Side-chain swaps in a minibinder against a bacterial glycosyltransferase

The target was a bacterial glycosyltransferase family 2 protein, or possibly one domain of it.

Target sequence: MTFDHAAPTVRLSVVLPAFNEAENIPRAITAAVDALERLNISFEIIVVDDGSHDDTGTLAQAAQREDPRVRAVHHPRNRGYGAALKSGILSAGRADLLHRRGSAV

Starting minibinder sequence: QSYFDENGELKMPFYIILRDKNGNPINLFDAFSKRPDVEPETVTVDDETYYVVRGYDVKMEEVVKDIEEVLKQQ

Structure prediction before any mutation:
């Protein structure tokens, strides 16, 4: 027990799949945040890095560090549309997914 | 596929999940089922049902406007 609760329940989750999008992903994340801010509700951008070979995953992680509304999910290899959707849904509304079941971050 | 249209405006990301103030998923079928550029879906994960929408070349700004209308009805 304590006051270190996970982030509040998120009203809107946007799943943003990415595969080899290093040139576009930082701008796409910024544009998505800007578009959603007008709703005046809690929201998150869940970037699902679907096994990218370029800097996509690193850039998504950097965005997560810079903005707590941005979260990165990483696949070890490209798994396609259905898997990216499922991963994003499993992340939705759960601020502590960064540390679940894995080794040290 | 580009996240941006020819004018540099953000297109809808593939999936949106909206929840009410109690955390329950909002059914988006009424708001989106008649748009040819957005497809509402139902997905079940771990015994929970989610209403998601997938966009096809639609501006994110237009989807945000539709979300505002849904929220006004809550």
């Amino acid at each position: 027990m304590t006051f270190d609760h996970a982030a509040p329940t998120v009203r809107l989750s946007v799943v943003l799949p990415a595969f080899n999008e290093a040139e576009n992903i930082p701008r796409a994340i910024t544009a998505a945040v800007d578009a959603l801010e007008r709703l005046n509700i809690s929201f998150e951008i869940i970037v699902v890095d679907d096994g990218s070979h370029d800097d996509t995953g690193t850039l998504a992680q950097a965005a997560q560090r810079e903005d707590p509304r941005v979260r990165a999910v990483h696949h070890p290899r490209n798994r396609g549309y259905g898997a990216a959707l499922k991963s994003g849904i499993l992340s939705a509304g759960r601020a502590d997914l960064l540390h679940r079941r894995g080794s040290a971050v | 596929q580009s996240y941006f249209d020819e004018n540099g405006e953000l297109k809808m990301p593939f999936y949106i999940i909206l929840r009410d103030k109690n955390g329950n998923p909002i059914n988006l079928f009424d708001a989106f089922s008649k748009r040819p550029d957005v497809e509402p879906e139902t997905v079940t994960v771990d015994d929970e049902t989610y209403y998601v929408v997938r966009g096809y070349d639609v501006k994110m700004e237009e989807v945000v406007k539709d979300i505002e209308e849904v929220l006004k009805q809550q």

All structures and binding outcomes were computed, and none was measured.

The first design swapped binder Tyr3 to Phe, Leu10 to Arg, Arg19 to Lys and Leu71 to His. Predicted affinity decreased, and the starting design was kept. In the first strand, Tyr3 had hydrogen-bonded to the backbone of target Pro17, which Phe, lacking the hydroxyl, could not do. In the second strand, Leu10 had rested against target Ala31 and Ala32, whereas Arg found no lasting partner. Either loss may have contributed.

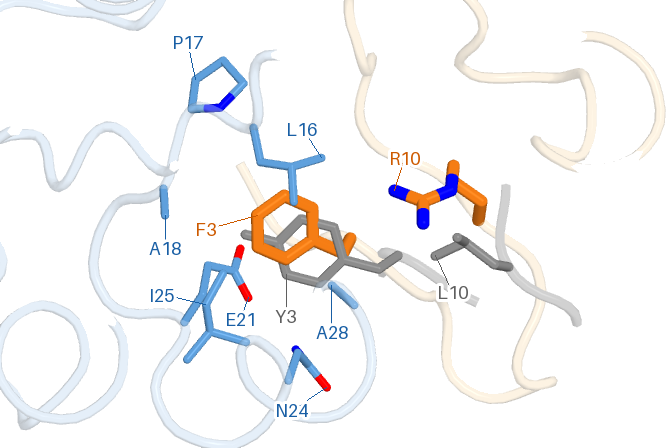
Binder Tyr3 to Phe and Leu10 to Arg near target Leu16, Pro17 and Ala28, with old side chains gray, new ones orange and target residues blue. Only one of the repeated predictions is pictured each time, with dashes for its possible hydrogen bonds; the text counts only contacts that most of the models share.

The second design swapped binder Gln1 to His and Lys21 to Arg. Predicted affinity was essentially unchanged, and neither swap was kept. Both loop positions were peripheral: residue 1 only grazed target Glu21 in either form, and Arg21, like the Lys before it, put a positive charge near target Arg11.

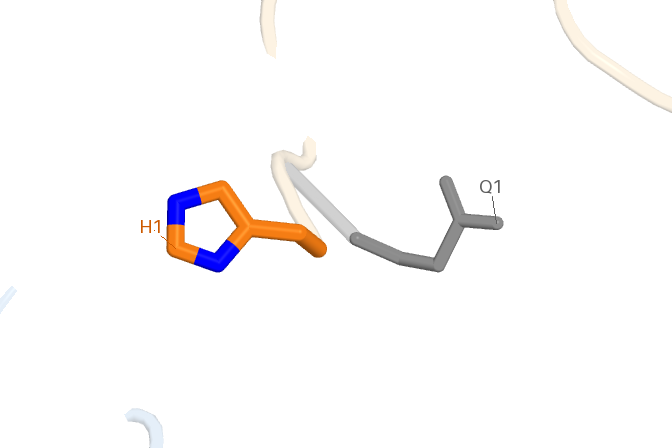
Binder Gln1 to His, with no target residue close enough to be drawn.

The third design swapped Phe14 to Met and Leu18 to Tyr in the binder's second strand. It was less likely to bind, by the model, and was dropped. Met14 reached target Val14, and Tyr18 kept the contact with target Leu12 while adding a hydrogen bond to target Arg11. These added contacts did not explain the decline.

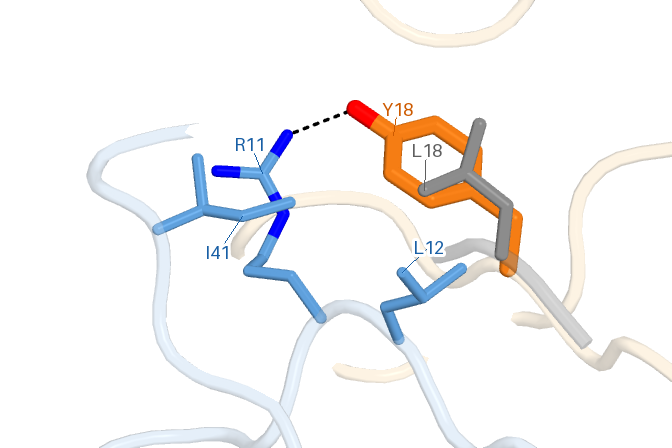
Binder Leu18 to Tyr beside target Arg11, Leu12 and Ile41.

The fourth design swapped binder Phe4 to Ile and Pro13 to Thr. Predicted affinity increased, making this the best design so far. Ile4 retained the contact with target Arg27 but not that with Ala28. Thr13 lay against target Tyr81, whereas Pro had only brushed target Leu16. Binder Ser2 gained a backbone hydrogen bond to target Glu21, while binder Tyr3 lost its bond to target Pro17. Threonine suits a strand better than proline, which may have helped, although the swaps were not tested separately.

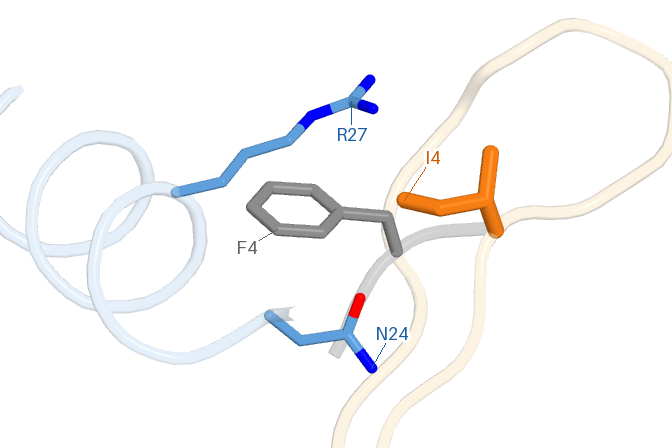
Binder Phe4 to Ile near target Asn24 and Arg27, with the old binder laid onto the new pose.

The fifth design swapped binder Leu10 to Ile, Tyr15 to Asn, Ser33 to Glu and Glu41 to Met. The set was expected to enhance affinity and was carried forward. Asn15 preserved the backbone pairing with target Val15 and the contact with target Leu85. It gave up the ring's packing against target Val15 and Pro17, but its amide hydrogen-bonded to the Val15 backbone and to target Tyr81, a plausible source of the gain. Ile10 touched target Arg27 and Ala28, as Leu had in the fourth design, and binder positions 33 and 41 stayed off the interface.

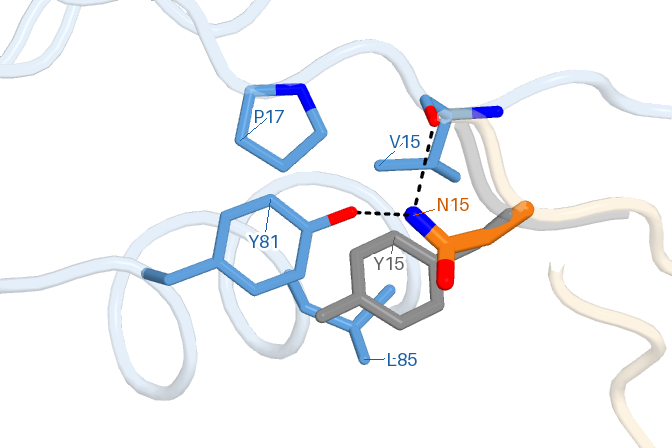
Binder Tyr15 to Asn among target Val15, Pro17, Tyr81 and Leu85.

The sixth design swapped Val64 to Ile and Asp66 to Pro in the binder's second helix. It was more likely to bind, by the model, and became the best design so far. Ile64 kept contact with target Ala35 and Leu39 and exchanged Arg38 for Leu36, so its extra carbon may have filled this hydrophobic patch better. Position 66 did not engage the target, but an effect of proline on the helix could not be excluded.

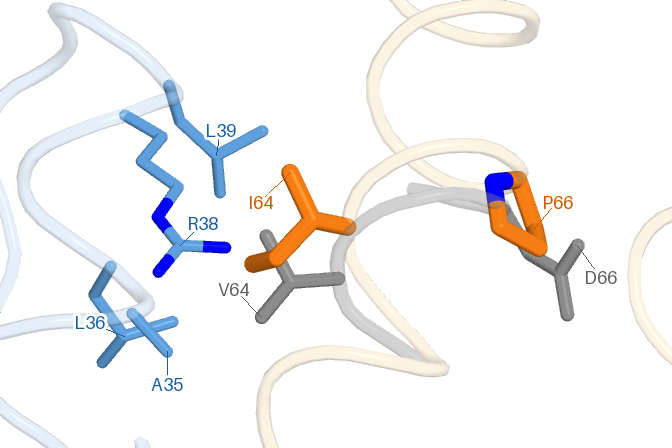
Binder Val64 to Ile and Asp66 to Pro, with target Ala35, Leu36, Arg38 and Leu39.

The seventh design swapped binder Ser2 to Asn, Met12 to Asp, Leu18 to Met and Glu61 to Phe. Predicted affinity decreased sharply, so the sixth design stood. Phe61 touched target Ala35 but could not replace the salt bridge from Glu61 to target Arg38. Asn2 lost the hydrogen bonds to target Glu21 and Asn24, and charged Asp12 left target Ala28. The binder also shifted on the target, making the loss hard to assign.

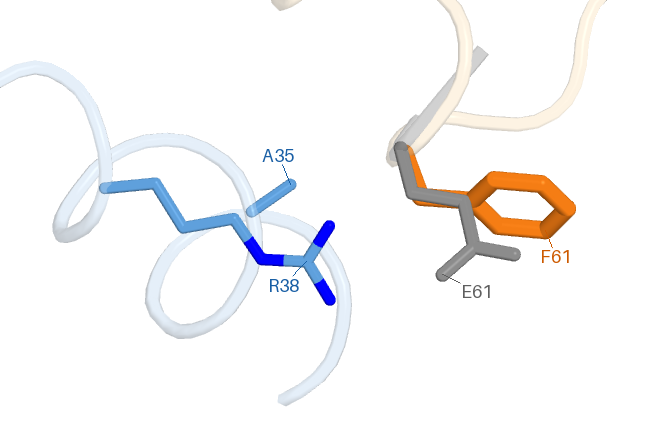
Binder Glu61 to Phe beside target Ala35 and Arg38.

The eighth design swapped binder Ile4 to Val and Ile64 to Phe. The pair was expected to reduce affinity greatly and was discarded. The shorter Val4 only skimmed target Arg27. Phe64 met the same target residues as Ile, but neighboring binder Ile67 lost target Leu39, and binder Arg19 lost hydrogen bonds to target Val10 and Ser13. The ring may have been too bulky for the helix to sit as before.

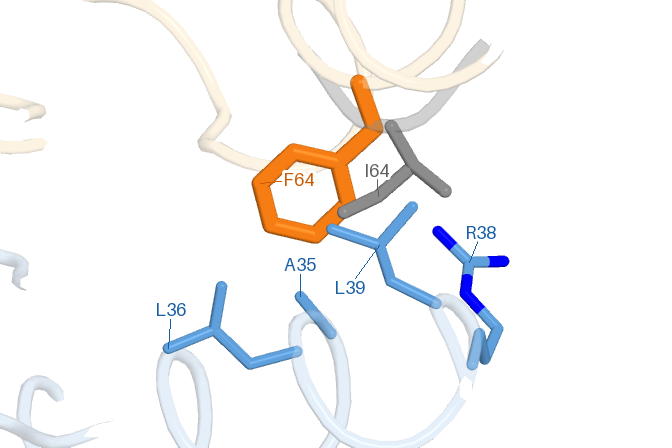
Binder Ile64 to Phe against target Ala35, Leu36, Arg38 and Leu39.

The ninth design swapped binder Ile10 to Leu, Val45 to Leu, Tyr50 to Phe and Glu61 to Met. It was much less likely to bind, by the model, and was not kept. Leu10 added a contact with target Asn24, while Leu45 and Phe50 kept their partners around target Ile89. Met61 lay against target Ala35 and Arg38 but had no charge to pair with the arginine, the clearest chemical loss among these swaps.

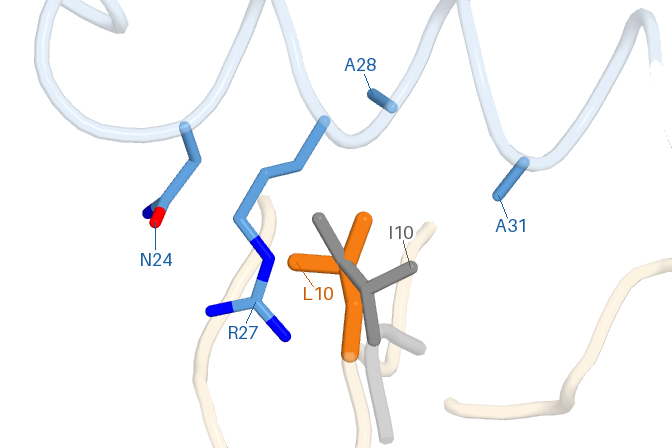
Binder Ile10 to Leu near target Asn24, Arg27, Ala28 and Ala31.

The tenth design swapped binder Tyr3 to Phe and Ile4 to Val. Predicted affinity stayed about level, and the sixth design was retained. Residue 3 was by now only marginally in contact with target Asn24, so its hydroxyl apparently mattered little. Val4 held the contact with target Arg27. Its tolerance here suggested that Phe64 had been the main liability in the eighth design.

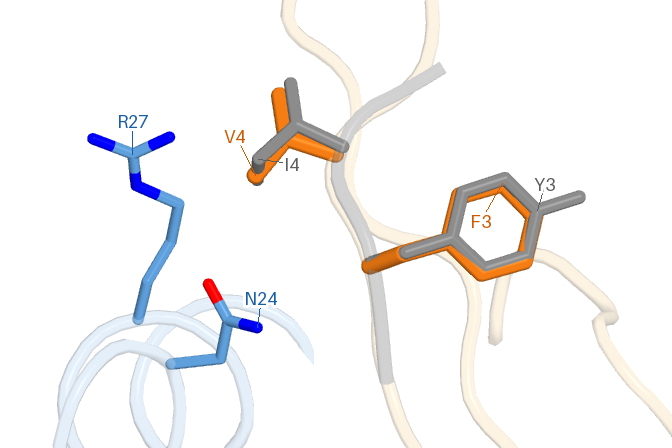
Binder Ile4 to Val and Tyr3 to Phe near target Asn24 and Arg27.

The eleventh design swapped binder Tyr3 to Leu and Ile67 to Tyr. Predicted affinity decreased steeply, and both swaps were rejected. Leu3 settled against target Glu21 and Asn24, while binder Ser2 lost its hydrogen bonds to both. In the second helix, Ile67 had spanned target Leu12 and Leu39, but the larger, more polar Tyr engaged neither. Either disruption could have been costly.

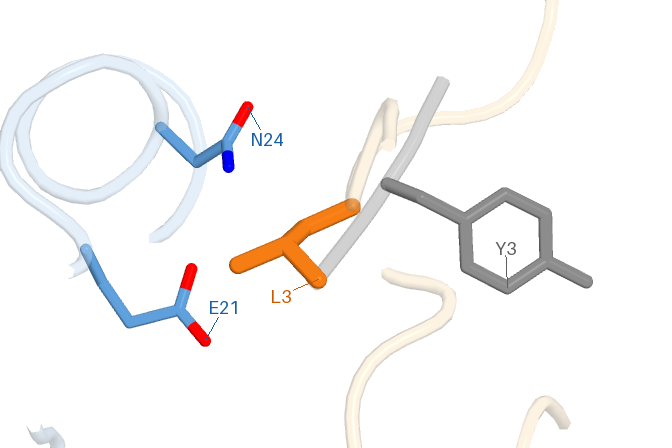
Binder Tyr3 to Leu beside target Glu21 and Asn24.

The twelfth design swapped binder Thr13 to Ala, Asn15 to Glu, Met60 to Pro and Ile64 to Val. These were expected to reduce affinity substantially and were dropped. Ala13 scarcely reached target Tyr81, and Glu15 kept the backbone pairing but lost the side-chain hydrogen bonds to target Val15 and Tyr81. Pro60 and Val64 both lost target Leu36, and Pro60 also left target Val14 and Ala35. Strand and helix thus lost contacts together.

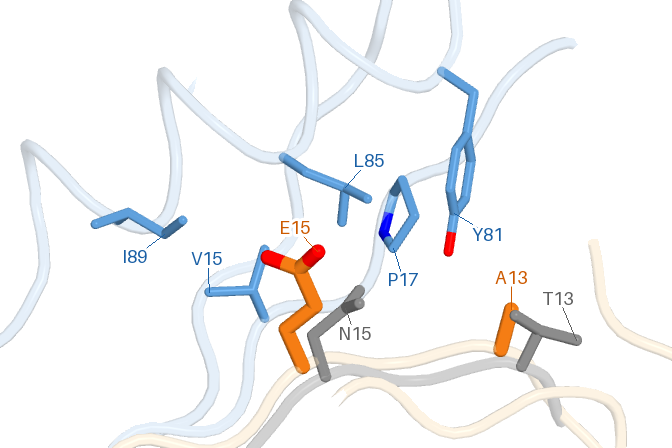
Binder Asn15 to Glu and Thr13 to Ala near target Val15, Pro17, Tyr81 and Leu85.

The thirteenth design swapped binder Arg54 to Val and Met60 to Val. It was less likely to bind, by the model, than the best design so far, which stayed in place. Val60 still touched target Ala32, Ala35 and Leu36 but lacked methionine's reach to target Val14. In the fourth strand, residue 54 traded target Tyr81 for Leu85, and binder Asn15 lost its hydrogen bond to that tyrosine. Longer side chains may have suited both sites better.

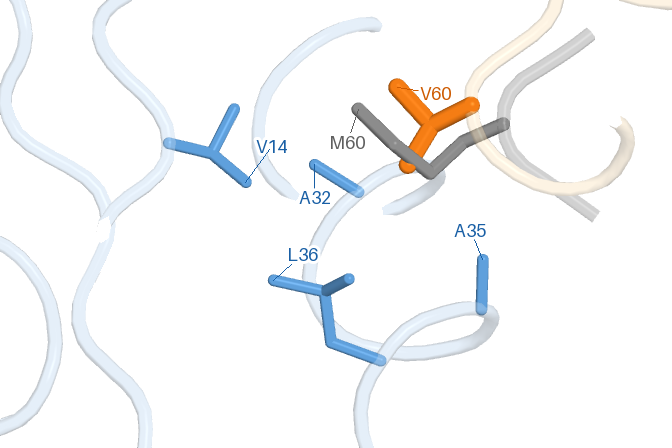
Binder Met60 to Val near target Val14, Ala32, Ala35 and Leu36.

The fourteenth design swapped binder Phe14 to Leu, Leu18 to Ser, Val43 to Gln and Glu61 to Lys. Predicted affinity decreased, and the design was set aside. Lys61 replaced the salt-bridge partner of target Arg38 with a like charge. Ser18 hydrogen-bonded to the backbone of target Arg11 but gave up the hydrophobic contact with target Leu12. Gln43, in the third strand, placed a polar group against target Leu85 and Ile89, while residue 14 remained marginal.

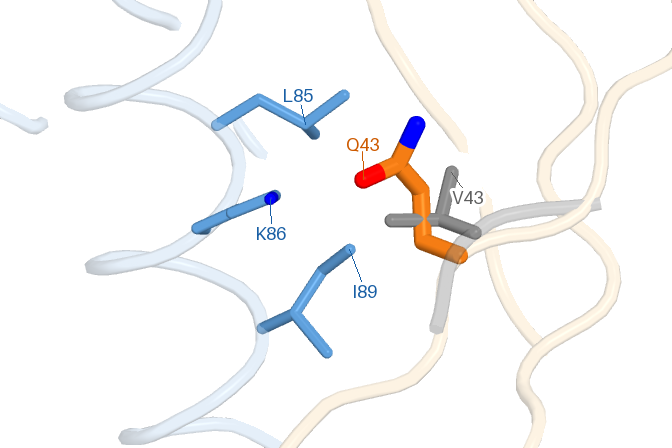
Binder Val43 to Gln beside target Leu85, Lys86 and Ile89.

The fifteenth design swapped binder Glu61 to Leu and Ile67 to Met. It was far less likely to bind, by the model, and was discarded. Leu61 lay against target Ala32, Ala35 and Leu36 instead of pairing with Arg38, and Met67 held neither target Leu12 nor Leu39. Hydrophobic character alone therefore seemed insufficient in this helix, where charge and shape probably also counted.

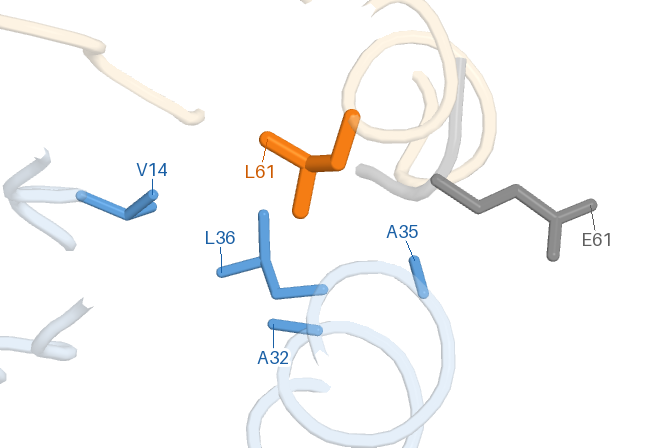
Binder Glu61 to Leu near target Ala32, Ala35 and Leu36, with the old binder laid onto the new pose.

The sixteenth design swapped binder Ile10 to Leu, Met12 to Tyr, Lys21 to Trp and Glu68 to Asp. Predicted affinity decreased markedly, and none was kept. Leu10 and Tyr12 added contacts with target Asn24 and Leu16, respectively, Trp21 stayed peripheral, and Asp68 still touched target Leu39. Binder Ile4 lost target Arg27, and binder Arg19 its bond to target Val10, but the contacts did not readily explain so large a drop.

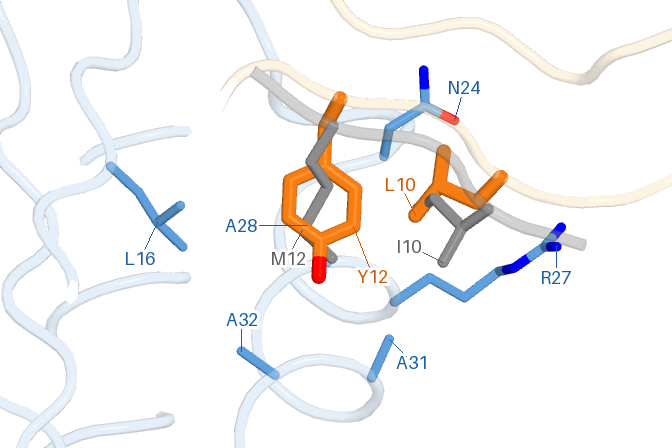
Binder Ile10 to Leu and Met12 to Tyr near target Leu16, Asn24, Arg27 and Ala28.

The seventeenth design swapped binder Ile64 to Leu and Leu71 to Gln. The pair was expected to reduce affinity and was rejected. Both residues kept their target partners, although Gln71 offered a polar amide to hydrophobic target Ile41. Binder Met60 lost target Leu36 and binder Ile67 lost target Leu12, suggesting that leucine's different branching may have disturbed the packing along the helix.

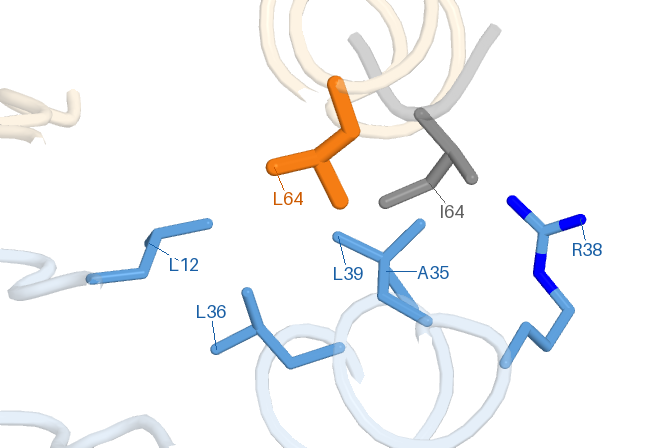
Binder Ile64 to Leu among target Leu12, Ala35, Leu36 and Leu39.

The eighteenth design swapped binder Asn15 to Trp, Leu28 to Phe, Asp46 to Asn and Ile64 to Leu. Predicted affinity decreased, and the swaps were not adopted. Trp15 covered target Val15, Pro17, Tyr81 and Leu85 but lacked the side-chain hydrogen bonds of Asn, and binder Thr13 lost target Tyr81. Binder positions 28 and 46 made little or no contact. Because Leu64 had also appeared in the previous decline, Trp15 could not be singled out.

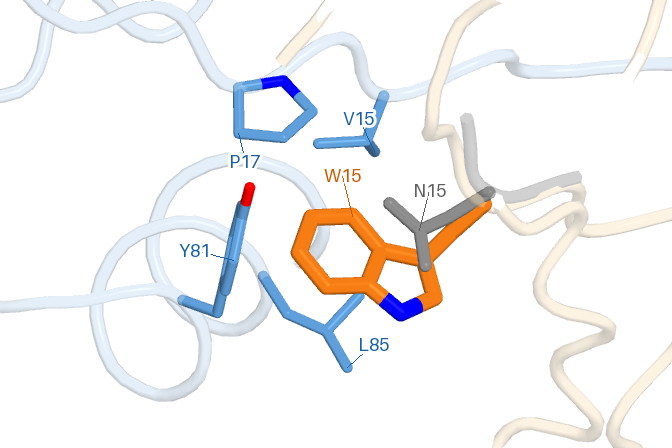
Binder Asn15 to Trp against target Val15, Pro17, Tyr81 and Leu85.

The sixth design was the best overall, with a confidently modelled interface and much higher predicted affinity than the start. It carried Ile4, Ile10, Thr13, Asn15, Glu33, Met41, Ile64 and Pro66.

Final sequence: QSYIDENGEIKMTFNIILRDKNGNPINLFDAFEKRPDVEPMTVTVDDETYYVVRGYDVKMEEVIKPIEEVLKQQ

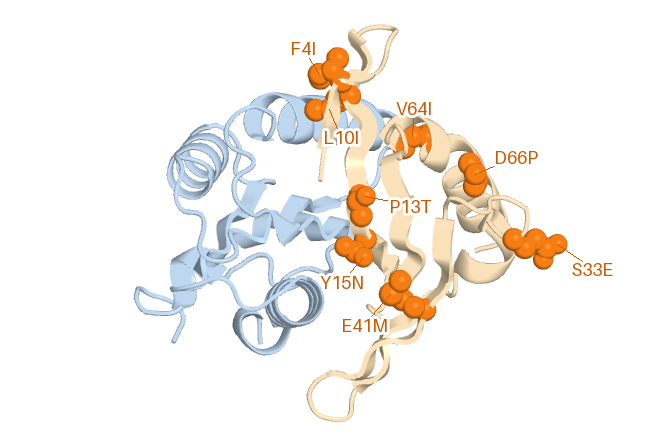
The final complex, with the target pale blue, the binder pale orange and side chains that differ from the start shown as orange spheres.

Although swaps were always tested in groups, the predictions favored a consistent arrangement. Binder residues 15, 17 and 19 paired through their backbones with target Val15, Ser13 and Arg11. Along this strand, the favored side chains were a small amide at binder position 15 and Thr at 13, both engaging target Tyr81, and Leu at 18 against target Leu12. Binder Ile17, Val43, Val45 and Tyr50 supplied hydrophobic cover for target Ile89. Near the binder's N terminus, Ser2 hydrogen-bonded to target Glu21 and Asn24, while Ile4 and Ile10 met target Arg27, with Val tolerated at 4.

In the binder's second helix, the predictions favored Met60, Ile64, Ile67 and Leu71 against the hydrophobic surface of target Leu12, Ala35, Leu36, Leu39 and Ile41, with Glu61 opposite target Arg38. They disfavored designs that removed this acid, put aromatic rings at binder positions 64 or 67, shortened Met60, or placed polar groups at 43 or 71. Added contacts often came with lower predicted affinity when an existing hydrogen bond, charge pair or close aliphatic fit was lost.